Client: The target is the preprotein translocase subunit TatB from Hyphomicrobiales, with this sequence: MIEIDATGLHCPMPVLRLQKALRDLESGARMTLLASDPMAAIDVPHFLSEHAHKLIAQAQSDGPGDMQILRFEIEKG

The starting nanobody is: EVQLVESGGRLVRTGGSLRLSCAASGRTSSTYAYGWFRQAPGKEREVVAAINVGDGKTWHADFVKGRFTISRDNAKNTVYLQMNSLKPEDTAVYYCAASARDPDSGLNIHYWGQGTQVTVSS

Predicted complex (target, then binder):
Amino acid sequence: MIEIDATGLHCPMPVLRLQKALRDLESGARMTLLASDPMAAIDVPHFLSEHAHKLIAQAQSDGPGDMQILRFEIEKG
Amino acid sequence: EVQLVESGGRLVRTGGSLRLSCAASGRTSSTYAYGWFRQAPGKEREVVAAINVGDGKTWHADFVKGRFTISRDNAKNTVYLQMNSLKPEDTAVYYCAASARDPDSGLNIHYWGQGTQVTVSS
Repeated sequence: MIEIDATGLHCPMPVLRLQKALRDLESGARMTLLASDPMAAIDVPHFLSEHAHKLIAQAQSDGPGDMQILRFEIEKG
Repeated sequence: EVQLVESGGRLVRTGGSLRLSCAASGRTSSTYAYGWFRQAPGKEREVVAAINVGDGKTWHADFVKGRFTISRDNAKNTVYLQMNSLKPEDTAVYYCAASARDPDSGLNIHYWGQGTQVTVSS
């Protein structure tokens, strides 16, 4: 399972990293994306829906230095 | 050009309820999602809830599940946050945000409101 760390990057970079990682996966494969830009909570689910991928889970937790970490568990469509 | 104006923030007691409104105006036809965010003093901005315009699906952060509900009135271009069972740790400036697709560039554009203060007293 691939985990892509896009923390510290601003939109649109987390979605671009996600798109690149998805190109290398087979249909049905799962991956994780980490982001710290709060706008990813809006843009990532939209990208997945637009491209027929599945958002399995979306969560928020504390990271280093009071950074909020968004975690997306994704299944390639 | 989308303008977002939040309203409804005020002082409430622990256990109280409050409804925030976010009125969207301007070129809203290309907006595809809205969200509520909050920022407490000395903390980073965090996402509270989000709603997808196309399919109406919602997401809520775990720290507000069962207490807050995001919704949208399509006819009024208004997004709401219903806040129940408020706690002192919910004290923050609450922001509305929108994402839109710029038809000329194909890039995502983000818009933010000015924020509305919510204060929960013990």

Consultant: Every structure and binding outcome here is a computational prediction, and none comes from a laboratory measurement.

Client: Numbering sequentially along each chain, the first candidate puts A97M and S99A into the binder's CDR3. The starting design has no reliable placement on the target, so neither old residue has contacts to cite. Does the pair improve predicted binding, or is it a liability?

Consultant: It improves predicted binding, and this candidate becomes the parent. Met97 rests against the target's Met39 and Ile42, while Ala99 grazes Ile42. More nonpolar surface probably suits that hydrophobic patch, though neither mutation can take the credit alone.

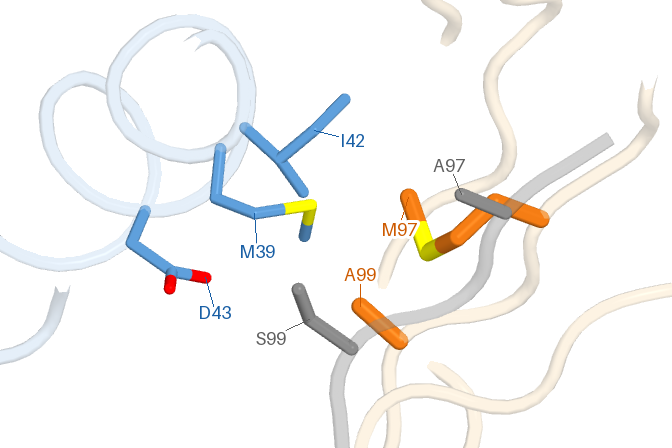
A97M and S99A are shown near target Met39, Ile42 and Asp43, with old side chains gray, new ones orange and target residues blue. These views use one predicted model apiece and draw its polar contacts as dashes; the text counts only contacts that most of the models share.

Client: Tyr32 in CDR1 hydrogen-bonds to the target's Asp43 and lies against its His46. Does the Y32R candidate retain less predicted affinity than the parent?

Consultant: Yes, far less, and the binder can no longer be placed with confidence. Arginine might seem a natural partner for aspartate, but a flexible, charged chain apparently cannot replace a ring that both packs and positions a hydroxyl.

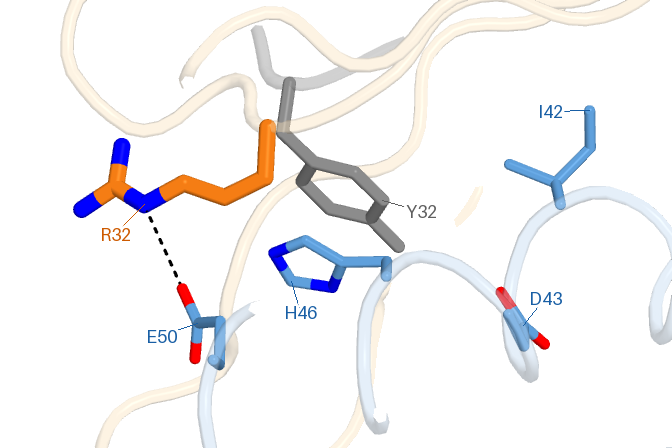
Y32R is shown with target Ile42, Asp43, His46 and Glu50.

Client: Ala33 in CDR1 only brushes the target's Ile42. Claim: the A33I candidate and the parent are predicted to bind about equally. True or false?

Consultant: False; the candidate is predicted to bind far worse, with no dependable bound arrangement. A light contact need not mean spare room, and branched isoleucine may crowd this spot.

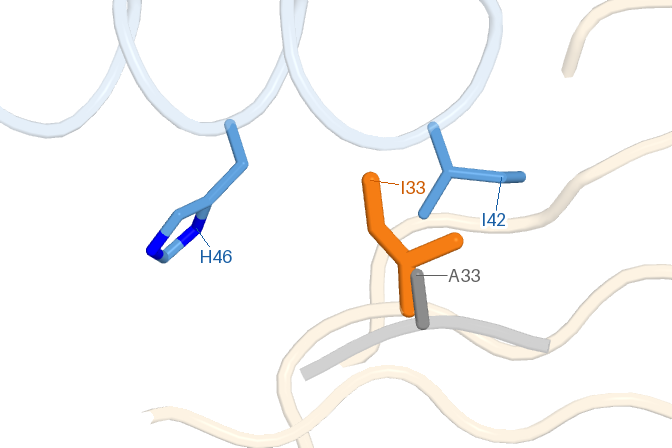
A33I is shown with target Ile42 and His46.

Client: Trp59 in CDR2 contacts the target's Ala41, Gln58, Gln60 and Leu70, and hydrogen-bonds to the Gln58 backbone. Does W59D help modelled binding or hurt it?

Consultant: It hurts modelled binding badly, leaving no trustworthy complex, so Trp59 stays. Small, charged aspartate has neither the indole's broad face nor its hydrogen-bond donor, which likely explains the loss.

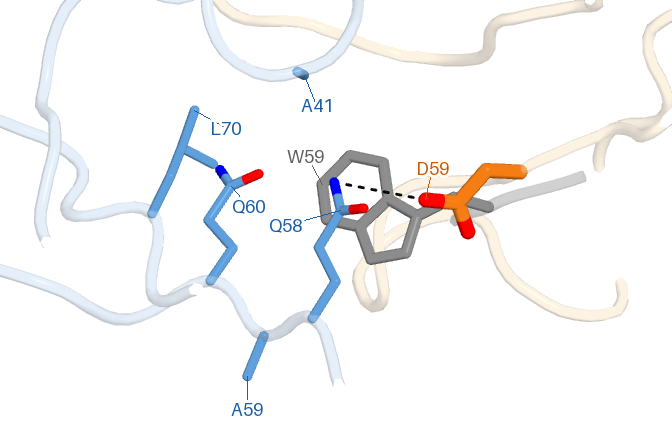
W59D is shown with target Ala41, Gln58, Ala59, Gln60 and Leu70.

Client: Now Y32R comes with N52V. Tyr32 engages the target's Asp43 and His46, while Asn52 in CDR2 just reaches its Pro45. Is this candidate expected to hold less affinity than the parent?

Consultant: Yes, much less is expected, and its placement is uncertain. Y32R does comparable damage alone, so all we learn about N52V is that it fails to compensate.

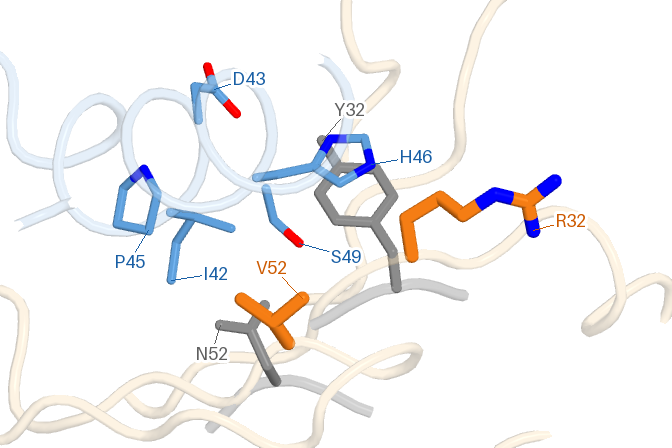
Y32R and N52V are shown with target Ile42, Asp43, Pro45, His46 and Ser49.

Client: A33G removes the methyl group from Ala33, the CDR1 residue that skims target Ile42. True or false: predicted binding stays about the same?

Consultant: False; the candidate is predicted to bind better and becomes the parent. Gly33 still only skims Ile42, but the binder's Tyr32 and Ala50 now press against that residue. Binder His110 gains contact with target Cys11, while Met97 loses target Met39. Less bulk at position 33 may let the neighbors settle closer, which also fits the isoleucine result.

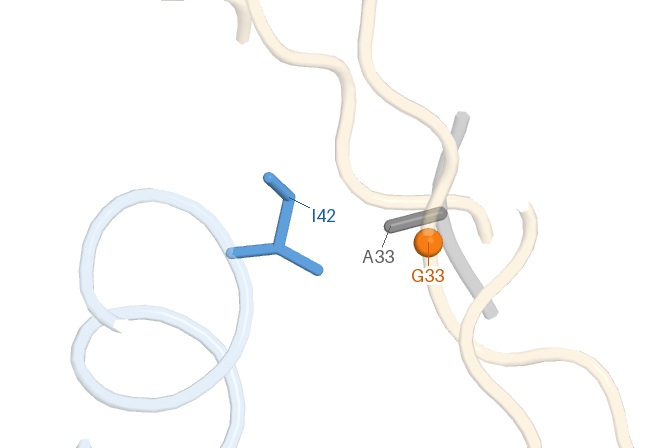
A33G is shown with target Ile42.

Client: His110 in CDR3 sits against the target's Cys11, Met39 and Asp43, and hydrogen-bonds to Asp43. Is H110V a predicted gain or a liability?

Consultant: It is a large predicted liability, with no convincing bound position. Valine's side chain is shorter and cannot hydrogen-bond, so it probably gives up both the reach and the link to Asp43.

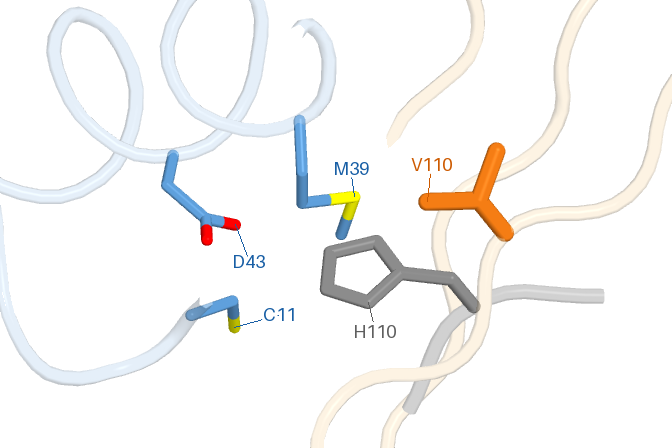
H110V is shown with target Cys11, Met39 and Asp43.

Client: Take Y32M together with H110V. Both old residues hydrogen-bond to target Asp43; Tyr32 also meets the target's Ile42 and His46, and His110 its Cys11 and Met39. Does this candidate retain less computed affinity than the parent?

Consultant: Yes, far less, and no reliable complex emerges. Losing both hydrogen bonds is a plausible cause, but H110V is already very damaging alone, so methionine's own effect is unclear.

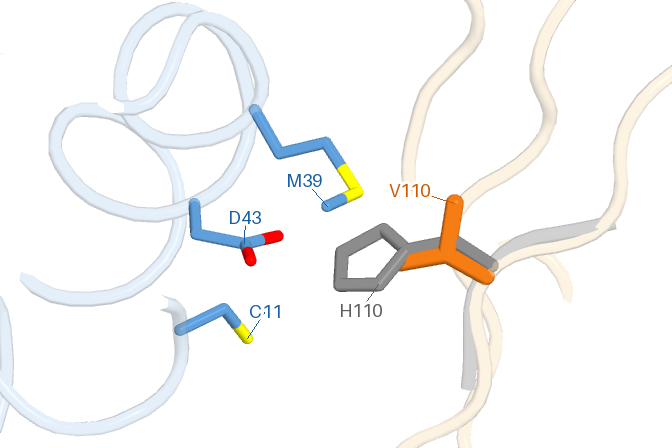
H110V is shown with target Cys11, Met39 and Asp43, with the candidate laid onto the parent's pose.

Client: In CDR3, Ala99 lightly touches the target's Ile42 and Asp43, and Arg101 forms a salt bridge with its Glu50. Claim: A99Y with R101K leaves predicted binding about equal. True or false?

Consultant: False; predicted binding is far worse, and the binder has no well-defined position. Tyrosine may be too large, or lysine may bridge to Glu50 less well despite keeping the charge. The two effects cannot be separated here.

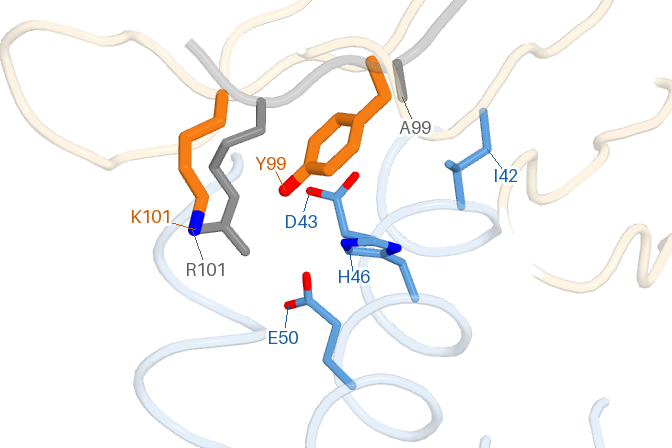
A99Y and R101K are shown with target Ile42, Asp43, His46 and Glu50.

Client: The parent's Met97 leans on target Ile42. Does M97A, which restores the starting residue, improve predicted binding or weaken it?

Consultant: It improves predicted binding and is carried forward with Gly33 and Ala99. Ala97 makes only glancing contact with target Met39 and Ile42. Binder Ala50 also loses its packing against Ile42, and Trp59 its packing against target Leu70. The contacts don't explain this gain, but methionine is evidently dispensable in this parent.

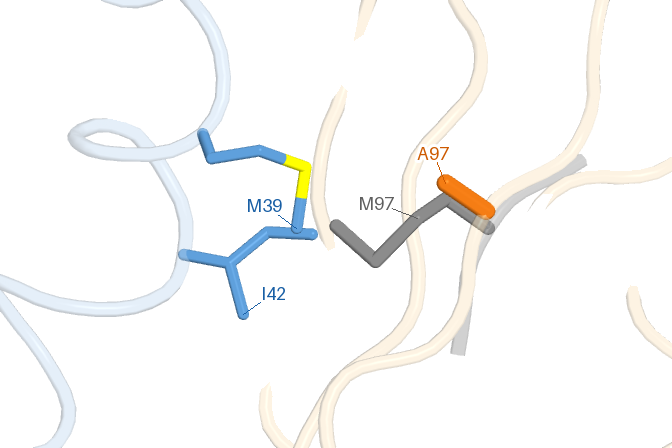
M97A is shown with target Met39 and Ile42.

Client: Consider Y32T with A99T. Tyr32 lies against the target's Ile42 and His46 and bonds to its Asp43, while Ala99 grazes its Met39, Ile42 and Asp43. Is predicted affinity lower than the parent's?

Consultant: Yes, it is predicted to be far lower, so the parent stands. Thr32 keeps the His46 contact but loses Ile42 and the bond to Asp43. Thr99 makes its own hydrogen bond to Asp43, which suggests that simply supplying that residue with a partner is not enough. Either mutation, or both, could be responsible.

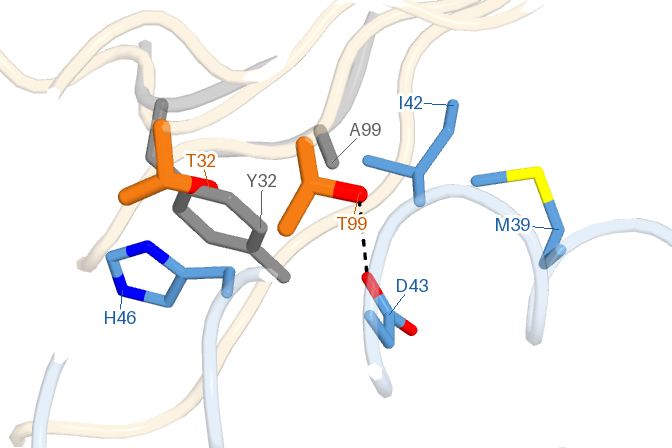
Y32T and A99T are shown with target Met39, Ile42, Asp43 and His46.

Client: Asn108 in CDR3 has no consistent contact with the target. Claim: the N108P candidate and the parent bind about equally in the predictions. True or false?

Consultant: False; the candidate is predicted to bind better and takes over as parent. Pro108 nestles against the target's Cys11 and Asp43. The binder's Ala97, Ala99 and Leu107 also gain packing against target Met39, Ile42 and Pro12, respectively. Proline restricts the backbone, so it may hold CDR3 in a shape that fits this surface.

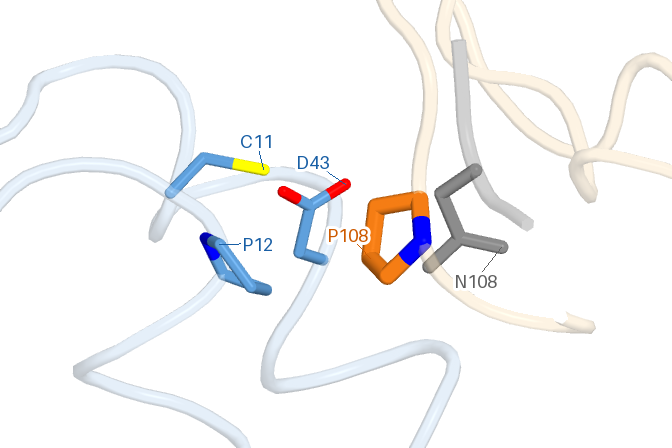
N108P is shown with target Cys11, Pro12 and Asp43.

Client: Binder Trp59 now covers the target's Ala41, Gln58 and Gln60, still bonding to the Gln58 backbone. Is W59L an improvement or a liability in the modelling?

Consultant: It is a severe liability for modelled binding, and the binder's placement becomes unreliable. With leucine failing as aspartate does, hydrophobicity alone seems insufficient. The site probably needs the flat indole, its hydrogen bond, or both.

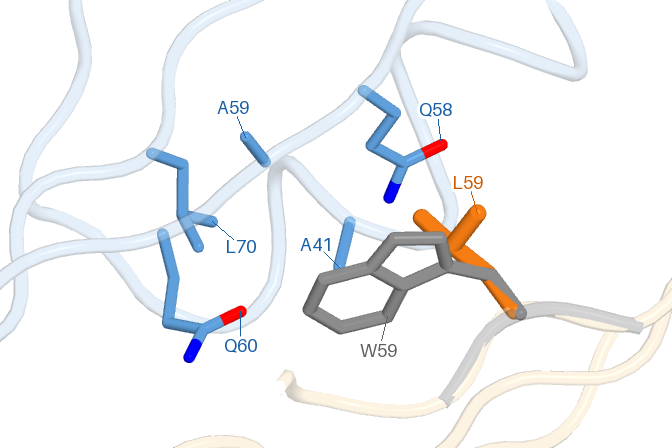
W59L is shown with target Ala41, Gln58, Ala59, Gln60 and Leu70, with the candidate laid onto the parent's pose.

Client: Ser105 in CDR3 makes no lasting contact with the target. Does the S105T candidate retain less predicted affinity than the parent?

Consultant: No, it is predicted to retain about the same, and the parent keeps serine. Thr105 doesn't engage the target steadily either, so its extra methyl group presumably has little to act on.

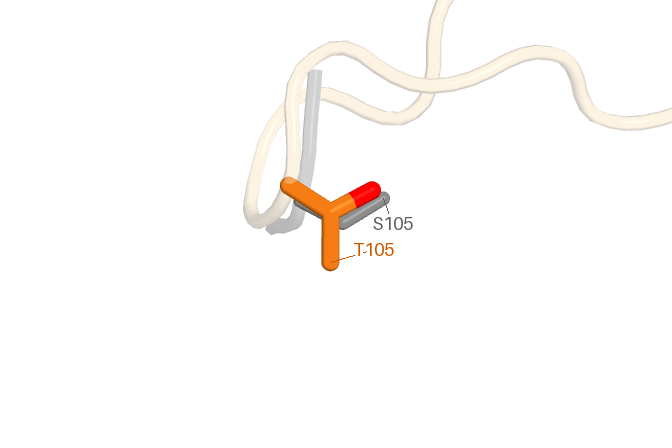
S105T is shown, with no target residue close enough to be drawn.

Client: Binder Tyr32 now fits against the target's Ile42, Asp43 and His46, with its hydrogen bond to Asp43. True or false: Y32W leaves predicted binding about equal?

Consultant: False; predicted binding is worse, though the drop is smaller than with arginine. Trp32 keeps the Asp43 bond and the His46 contact but no longer packs against Ile42 or Asp43. The binder's Ala99, Leu107 and His110 also lose packing against target Ile42, Pro12 and Asp43, respectively. The larger ring may nudge CDR3 away, and Tyr32 stays.

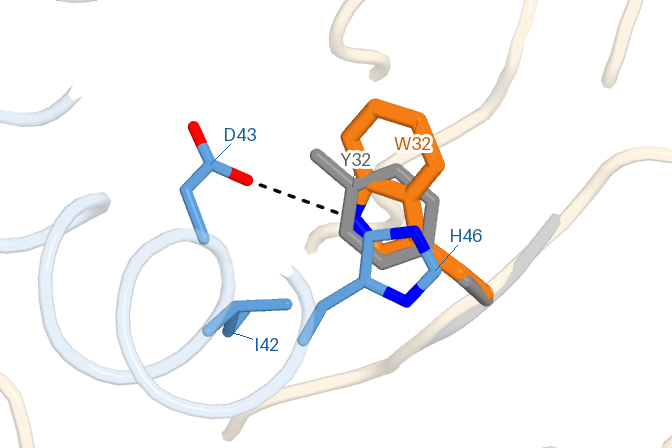
Y32W is shown with target Ile42, Asp43 and His46.

Client: Binder His110 still touches the target's Cys11 and Met39, and both packs against and bonds to its Asp43. Does H110W improve predicted binding, or is it a liability?

Consultant: It is a major predicted liability, with no credible placement left. Tryptophan can donate a hydrogen bond, but it is probably too bulky here. Together with valine, it suggests that histidine's size and polarity both matter.

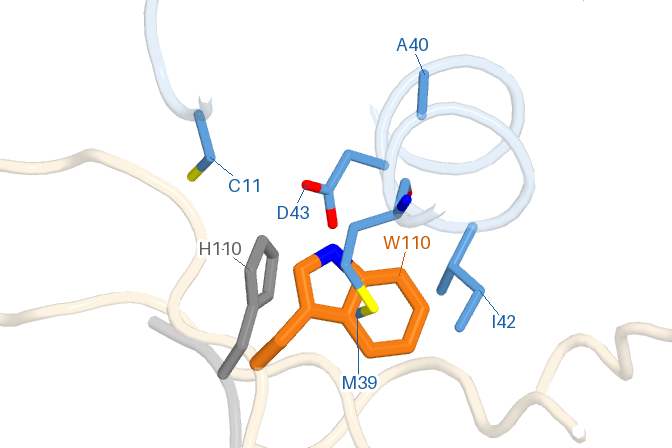
H110W is shown with target Cys11, Met39, Ala40, Ile42 and Asp43, with the candidate laid onto the parent's pose.

Client: Which candidate ranks best overall?

Consultant: The one carrying A33G, S99A and N108P, with position 97 back at alanine. It is predicted to bind far better than the start, and its interface is modelled with confidence. Its sequence is: EVQLVESGGRLVRTGGSLRLSCAASGRTSSTYGYGWFRQAPGKEREVVAAINVGDGKTWHADFVKGRFTISRDNAKNTVYLQMNSLKPEDTAVYYCAAAARDPDSGLPIHYWGQGTQVTVSS

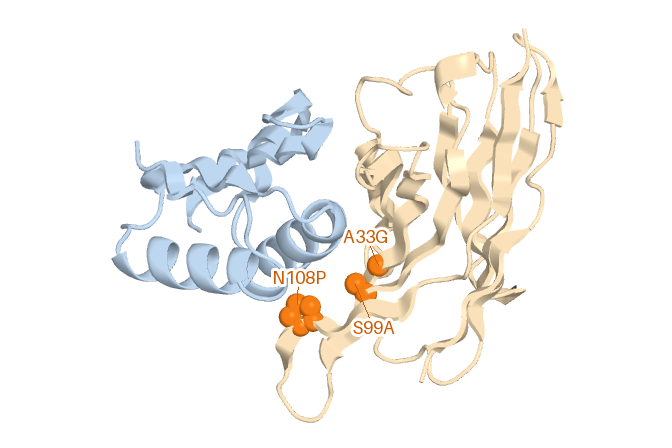
The whole final complex is shown with the target pale blue, the binder pale orange and the side chains that differ from the start as orange spheres.

Client: So what does this target want from a binder?

Consultant: The predictions favor close packing around the target's Met39 and Ile42, with hydrogen bonds to its Asp43 from the binder's Tyr32 and His110. They also favor tryptophan at binder position 59, spanning target Ala41, Gln58 and Gln60. Small residues do best around these anchors: glycine at 33 and alanine at 97, along with alanine at 99, although that position only changes in pairs. Proline at 108, beside Leu107, extends the contact over target Cys11 and Pro12.

The modelled interface also uses the framework. Phe37, Val47 and Trp112 together cover the target's Pro38, Met39, Ala41, Ile42 and Leu70. Binder Lys43 and Glu46 meet target Asp66 and Gln68, and binder residues 61 to 63 gather around target Gln60. Neither these contacts nor the salt bridge from Arg101 to target Glu50 is tested in isolation.

The predictions argue against bulk at binder position 33, and against trading Tyr32, Trp59 or His110 for side chains that offer only part of their chemistry or a larger ring.